Scientist: The surface this nanobody covers is a mostly helical patch on arsenate reductase from Chloroflexota, where hydrophobic side chains lie among charged ones.

The target is: MSAEEIKKLSKMSSVDEMFAWRSPSSKPYRDLRGKATDDELIEMMVNEPRFIRRPILTDWSQVVFGFKQGAYDELI

The starting binder is: QLQLVESGGGLVQAGGSMRLSCAASGTISLGLVGWHRQAPGKQRELVAKIFRSVTIYDDSVKGRFTISRDNTKNTVYLQMNSLKVEDTAVYYCAAYLPYNADVEYWGQGTQVTVSS

Predicted structure:
Amino acid sequence: MSAEEIKKLSKMSSVDEMFAWRSPSSKPYRDLRGKATDDELIEMMVNEPRFIRRPILTDWSQVVFGFKQGAYDELI
Amino acid sequence: QLQLVESGGGLVQAGGSMRLSCAASGTISLGLVGWHRQAPGKQRELVAKIFRSVTIYDDSVKGRFTISRDNTKNTVYLQMNSLKVEDTAVYYCAAYLPYNADVEYWGQGTQVTVSS
């Protein structure tokens, strides 16, 4: 996923919601939550796609990152 | 292959100061770099880490230890002040690079001994 795509999706929600904080790959970085900048986290996601929460569901006005019961009911 | 080499350890009296260095064989400016320590009979534990300008410290060293980085030298430092006997441990440098998130890079460790 390109930096442009990551920025576009994160603007529909947030960089914090997009970043895969619970992934095993993120374990050393978890206490950076709330401290690292959006640009620093975006750079991490560009360099390693495993930092991006999956699945991604979007209709290009809203986005949902990860599995949440009921969250997908609002998307067309 | 990134290599990490710690230096600066040794014997120091309680209340004293010591500075550890972690020299990297390559660029670490985008990485997470930290100091861990392992006392005899205990598990290795995080002491401090640095990512860009963000620093995080274990509560036991907060206010006494300072982590810093010099990207022109690819080196991370741990300034240890007001040392206590309980700070005695082997201190290890570790690095995590975003583009290789599954790999942990570790140094060989440097002994710090605080005598009373």

Numbering runs sequentially along each chain, not by an antibody scheme. How should I read the outcomes?

Colleague: The structures and the effects on binding all come from computation, not measurement. Each step is compared with the current lead, the best design so far.

Scientist: Step one takes the binder from V to E at position 54 in CDR2, with L to E at 97 and A to H at 101 in CDR3. What happens?

Colleague: The predicted effect is strongly negative. V54 originally rests against target L32 and K35, L97 grazes target Y29, and A101 meets target E48 and F51. The variant has no reliable pose, perhaps because charge suits those hydrophobic neighbours poorly.

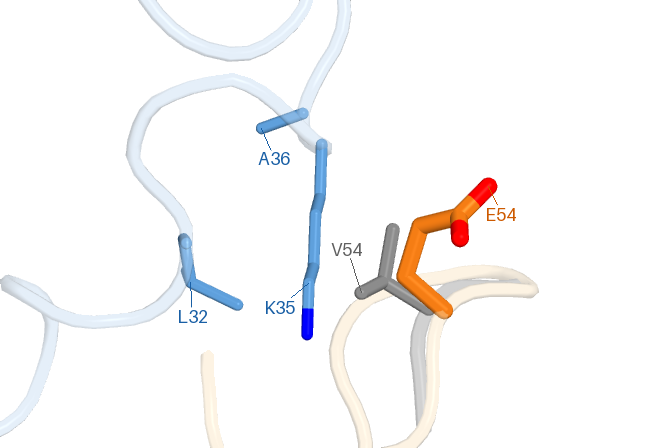
V to E at 54, overlaid on the earlier pose, with the old side chain gray, the new orange, and target L32, K35 and A36 blue. In every panel, a dashed line is a polar contact in that particular model; a bond that most other predictions lack is treated as absent in the text.

Scientist: What about K to Y at 49 and I to Y at 56 in CDR2, with L to I at 97?

Colleague: Strongly negative in the prediction. In the current lead, K49 hydrogen-bonds to the target's P28 backbone and forms a salt bridge with its D31, which I56 also touches. Tyrosine cannot supply that charge, but no dependable pose emerges to show which replacement matters.

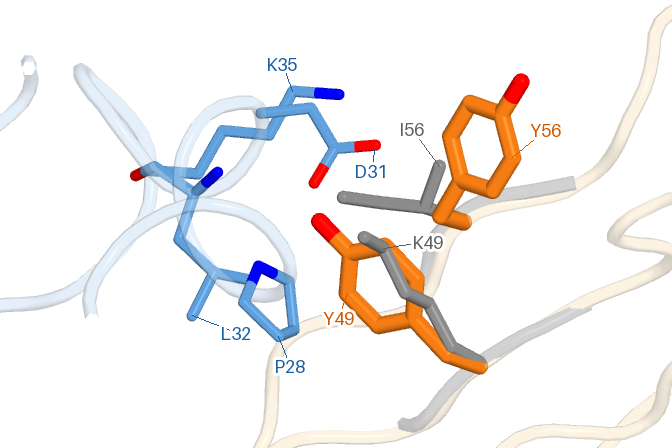
K to Y at 49 and I to Y at 56, overlaid on the earlier pose near target P28 and D31.

Scientist: And D to S at 102 alone, in CDR3?

Colleague: The predicted effect is neutral, so the starting design stays. The salt bridge to target R50 fades to a glancing contact, while binder S53 gains a hydrogen bond to target E40, possibly compensating.

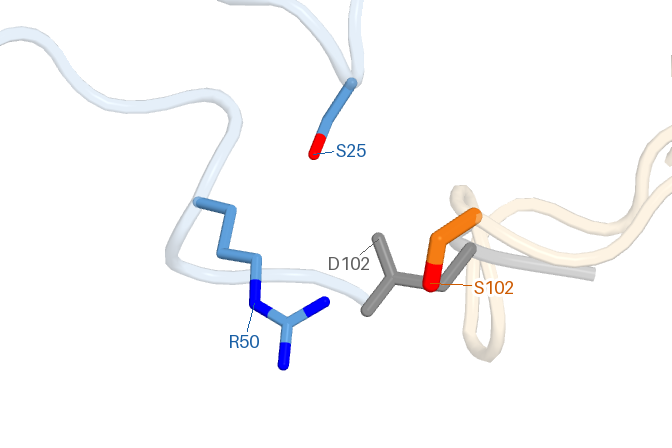
D to S at 102, with target S25 and R50.

Scientist: Next come I to K at 56, P to N at 98 and D to Y at 102.

Colleague: Their predicted effect is negative. They replace I56's packing against target D31, P98's faint contacts and the acid paired with target R50. With the new pose uncertain, the contacts cannot explain further.

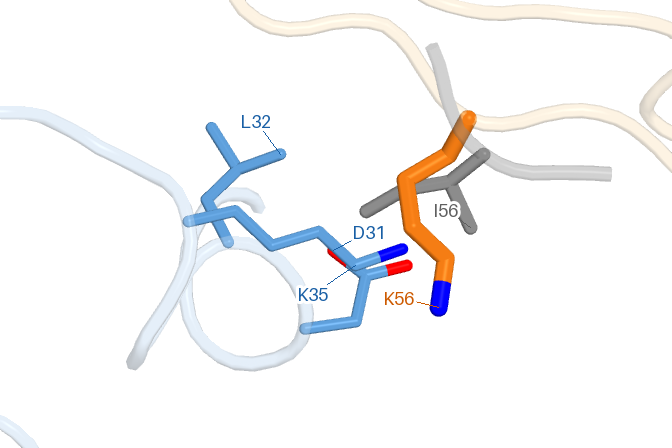
I to K at 56, with target D31, L32 and K35.

Scientist: How about V to T at 54, P to L at 98 and A to P at 101?

Colleague: The predicted effect is positive, and this becomes the current lead. T54 leaves target L32 but touches K35 and A36 and hydrogen-bonds to E40, as binder S53 now does too. L98 packs against target Y29, M44 and N47, where proline only skimmed the surface. P101 meets target S25, E48 and R50. Leucine's reach and proline's stiffness may help, though neither is isolated.

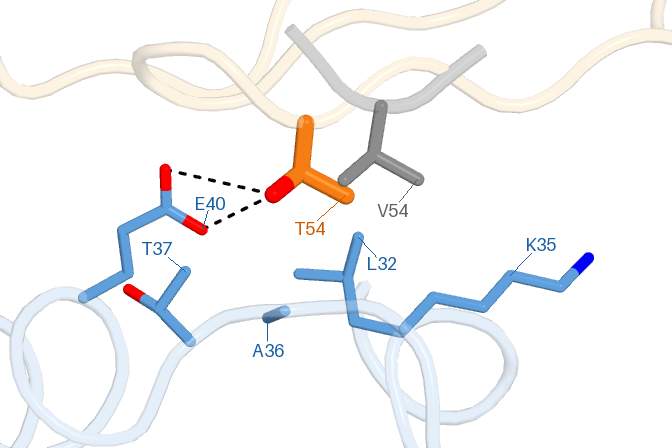
V to T at 54, with target K35, A36 and E40.

Scientist: From there, R to A at 52 in CDR2, T to I at 54 and L back to P at 98?

Colleague: That step has a strongly negative predicted effect. Position 52 loses its salt bridge to target E43, positions 53 and 54 lose their hydrogen bonds to target E40, and P98 hardly reaches the surface. I54 adds contact with target L32, apparently too little compensation.

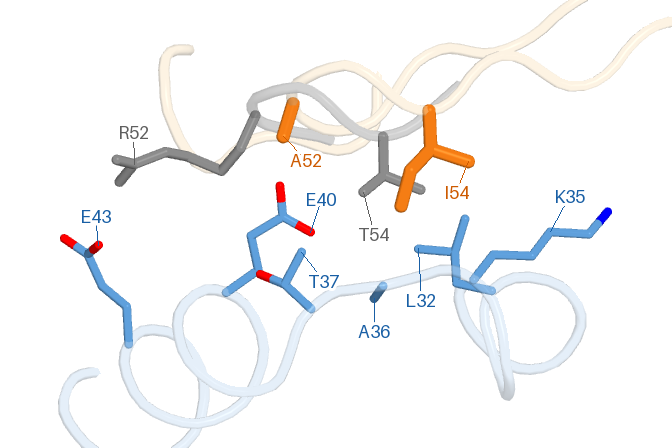
T to I at 54 and R to A at 52, with target L32, E40 and E43.

Scientist: What does T back to V at 54 do by itself?

Colleague: Its predicted effect is positive, giving a new current lead. Valine trades the bond to target E40 for contact with target L32, plausibly a better hydrophobic match. Binder L32 also gains a backbone hydrogen bond to target Y29, though some packing elsewhere is lost. So the earlier gain probably came from 98, 101 or both.

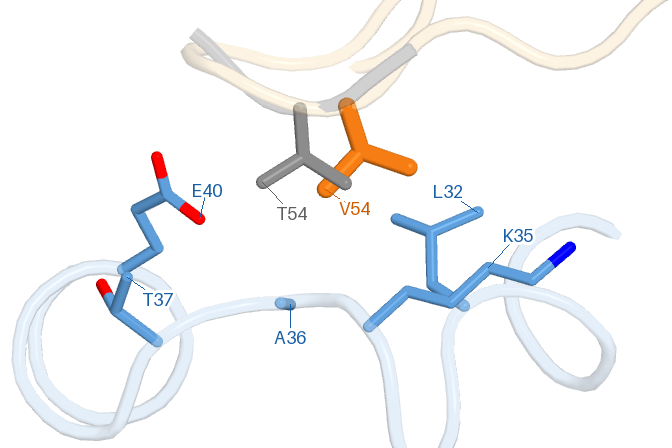
T to V at 54, with target L32, A36 and E40.

Scientist: Now F to Y at 51 in CDR2, with L to P at 98 and Y to N at 99?

Colleague: Together they are predicted to be strongly negative. Binder F51 lies against target Y29, L32, E40 and M44, while tyrosine keeps only L32 and M44. P98 loosens contact with target N47, position 99 stays marginal, and the backbone bond to target Y29 disappears. Thinner packing may be responsible.

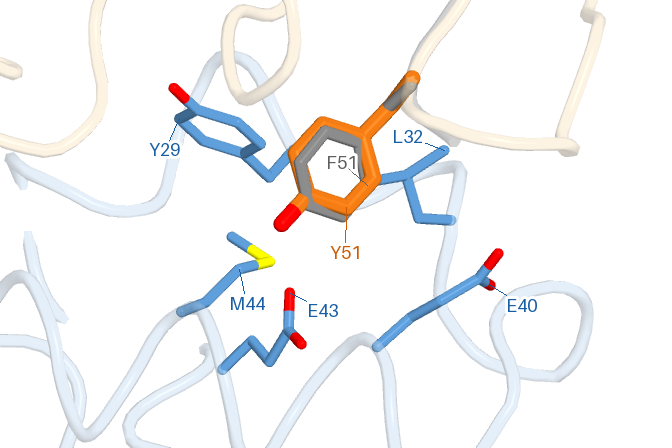
F to Y at 51, with target Y29, L32 and M44.

Scientist: In CDR1, what about L to F at the binder's position 32?

Colleague: The predicted effect is negative. The ring touches target Y29 and L32 but gives up target P28 and the backbone bond, and binder F51 loses target Y29. The larger side chain may crowd its neighbour.

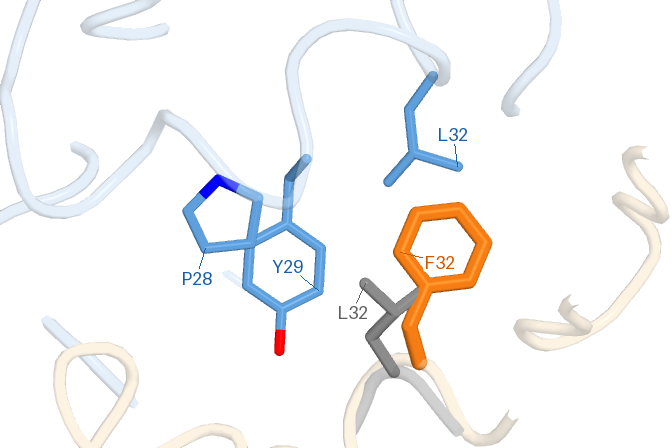
L to F at binder position 32, with target P28, Y29 and L32.

Scientist: And L to V at the same position?

Colleague: Also negative, as modelled. Valine keeps both the packing and the backbone bond with target Y29 but no longer touches P28. Leucine seems to offer enough reach without a ring's bulk.

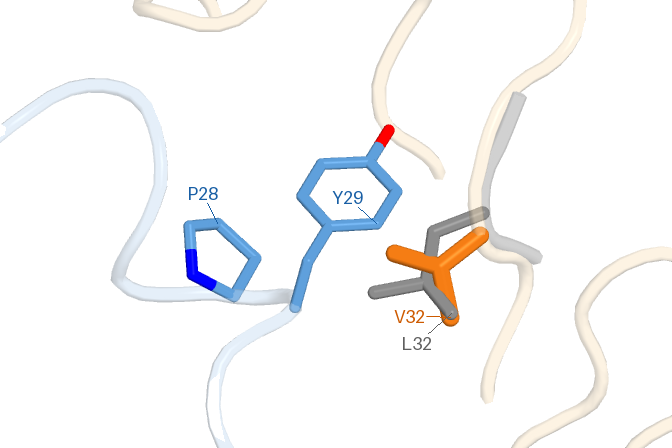
L to V at binder position 32, with target P28 and Y29.

Scientist: Take F to W at 51 and I to W at 56, with Y to I at 96 in CDR3.

Colleague: A large negative effect is predicted. No trustworthy pose replaces the old one, where F51 covers the target's hydrophobic patch, I56 meets its D31 and Y96 its P28. The tryptophans may be too bulky, or the missing tyrosine may matter.

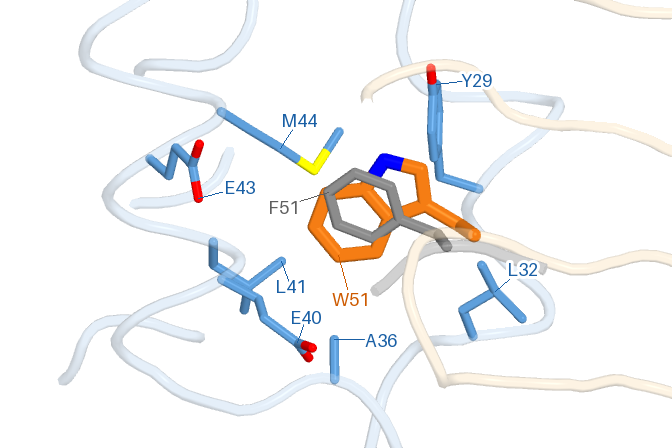
F to W at 51, with target Y29, L32, E40 and M44.

Scientist: What follows from F to K at 51, Y to S at 96 and L to N at 98?

Colleague: The predicted effect is strongly negative, and the binder cannot be placed with confidence. Side chains that covered target P28, Y29, M44 and N47 become charged or small and polar, which probably sacrifices hydrophobic burial.

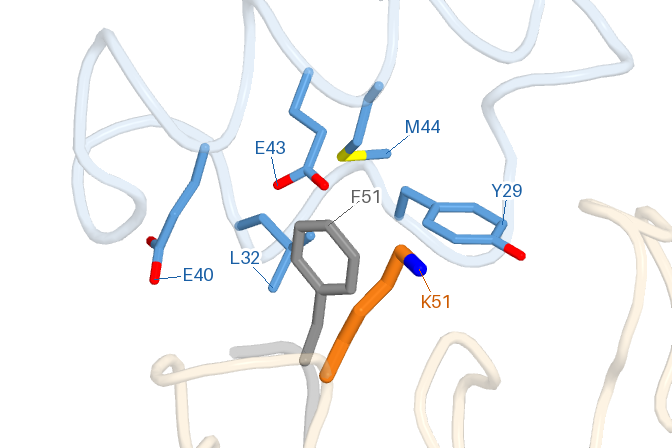
F to K at 51, with target Y29, L32 and M44.

Scientist: Then F to I at 51, P to N at 101 and D to E at 102?

Colleague: Again the prediction is strongly negative, with no settled pose. Besides the ring at 51, this removes the proline against target S25, E48 and F51, and lengthens the acid that bonds to target S25 and R50. Their shares cannot be separated.

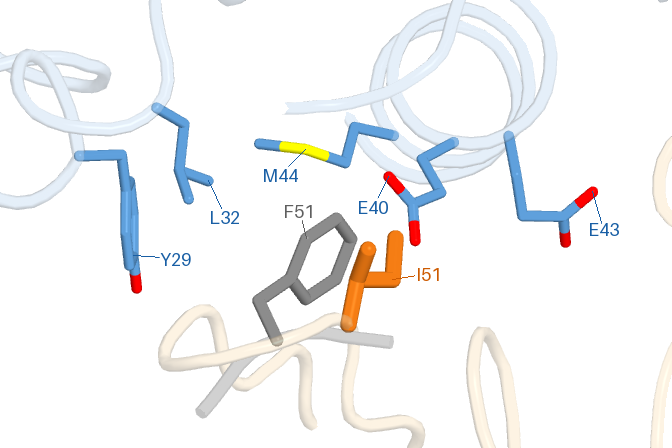
F to I at 51, with target Y29, L32 and M44.

Scientist: How do K to V at 49, F to V at 51 and N to Y at 100 fare?

Colleague: Their predicted effect is negative, and the binder sits differently. V49 touches target Y29 instead of bonding to P28 and D31, while V51 shifts to target E43, M44 and N47. N100 had a backbone bond to target E48, but Y100 finds no stable partner. Losing those anchors may explain the move.

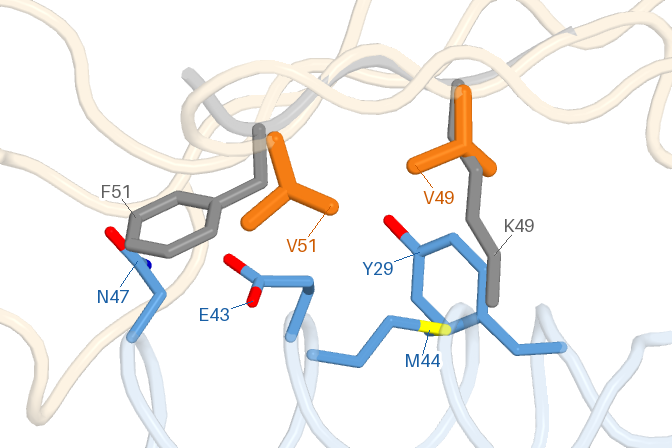
F to V at 51 and K to V at 49, with the old binder overlaid on the new pose near target Y29, E43, M44 and N47.

Scientist: What about F to Y at 51, V to T at 54 and D to S at 102?

Colleague: The predicted effect is positive, and the current lead takes all three. Y51 leaves target Y29 and L32, keeps E40 and M44, and hydrogen-bonds to E43. T54 trades target L32 for a bond to E40, and S102 swaps target S25 and R50 for a bond to E48. Binder Y96 picks up target Y29. Hydroxyls plausibly suit these acids, but each replacement has also appeared in a neutral or less favored design, so context seems important.

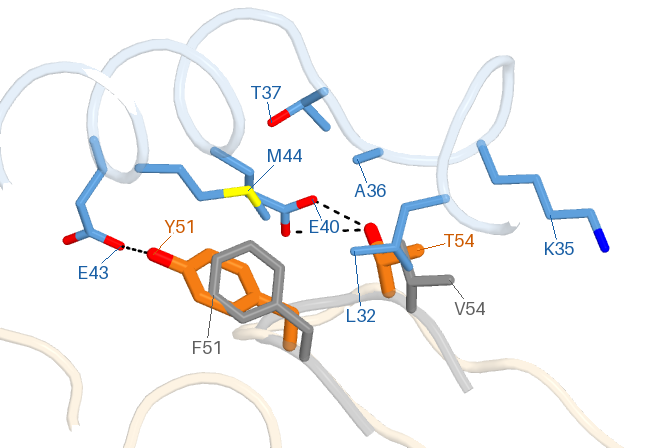
F to Y at 51 and V to T at 54, with target E40, E43 and M44.

Scientist: And L to Y at 98 on its own?

Colleague: It is predicted to be strongly negative. Leucine touches target E43 and makes a backbone bond to N47, whereas tyrosine simply lies against N47. Binder Y51 loses its bond to target E43, and P101 its backbone bond to target Y29, suggesting the ring unsettles both loops.

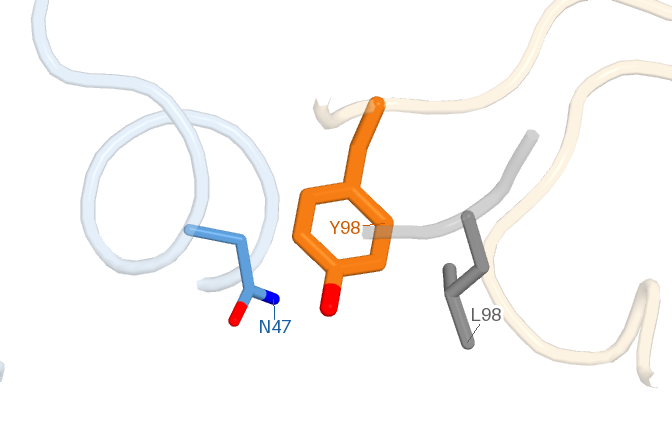
L to Y at 98 near target N47, with the old binder overlaid on the new pose.

Scientist: Consider Y to T at 51, R to K at 52 and Y to W at 96.

Colleague: Here the predicted effect is strongly negative. T51 touches target L32 and bonds to E40 but loses M44 and E43. K52 preserves the salt bridge to target E43, W96 loses target Y29, and backbone bonds from binder L98 and P101 vanish. Reduced aromatic packing is one possible cause.

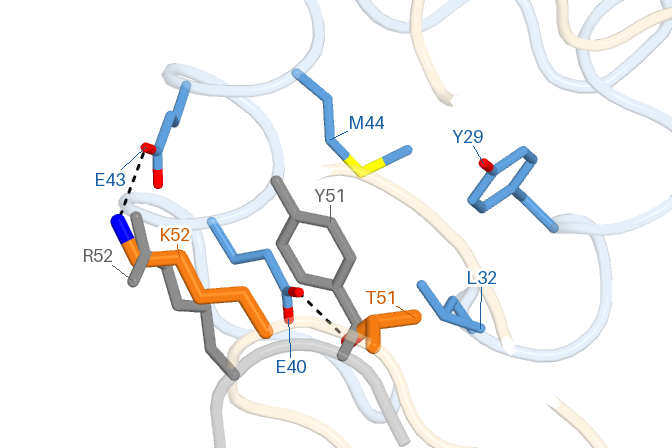
Y to T at 51 and R to K at 52, with target E40, E43 and M44.

Scientist: Which design is best overall?

Colleague: The one from step fifteen, predicted to be far better than the start. Its replacements give Y51, T54, L98, P101 and S102, and its modelled interface is confident.

Its sequence is: QLQLVESGGGLVQAGGSMRLSCAASGTISLGLVGWHRQAPGKQRELVAKIYRSTTIYDDSVKGRFTISRDNTKNTVYLQMNSLKVEDTAVYYCAAYLLYNPSVEYWGQGTQVTVSS

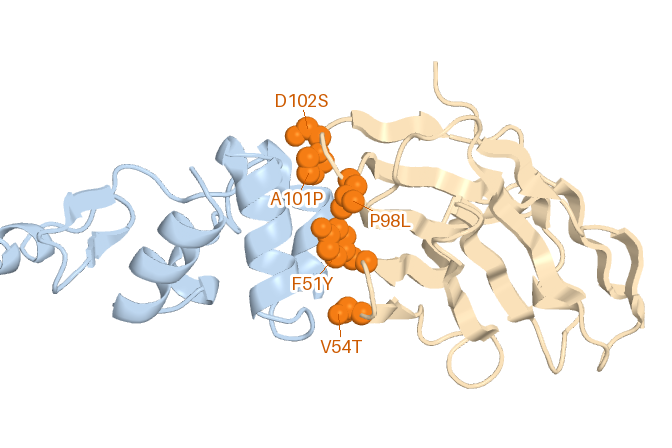
The whole final complex, with the target pale blue, the binder pale orange and side chains that differ from the start as orange spheres.

Scientist: So what does this target want from a binder?

Colleague: The predictions favor hydrophobic packing bordered by partners for the target's acids. On the binder, that means leucine at 32 and tyrosine at 96 over target P28 and Y29, and tyrosine or phenylalanine at 51 against target M44. K49 and R52 pair with target D31 and E43, I56 packs beside D31, and S53 bonds to target E40. Position 54 takes valine or threonine depending on context. In CDR3, L98 and P101 fit around target N47 and E48, while 102 accepts serine or aspartate.

They disfavor phenylalanine or valine at binder position 32 and tyrosine at 98. With less certainty, since those replacements came in groups, they also disfavor removing the charges at 49 and 52, returning proline to 98, or putting tryptophan or a nonaromatic residue at 51.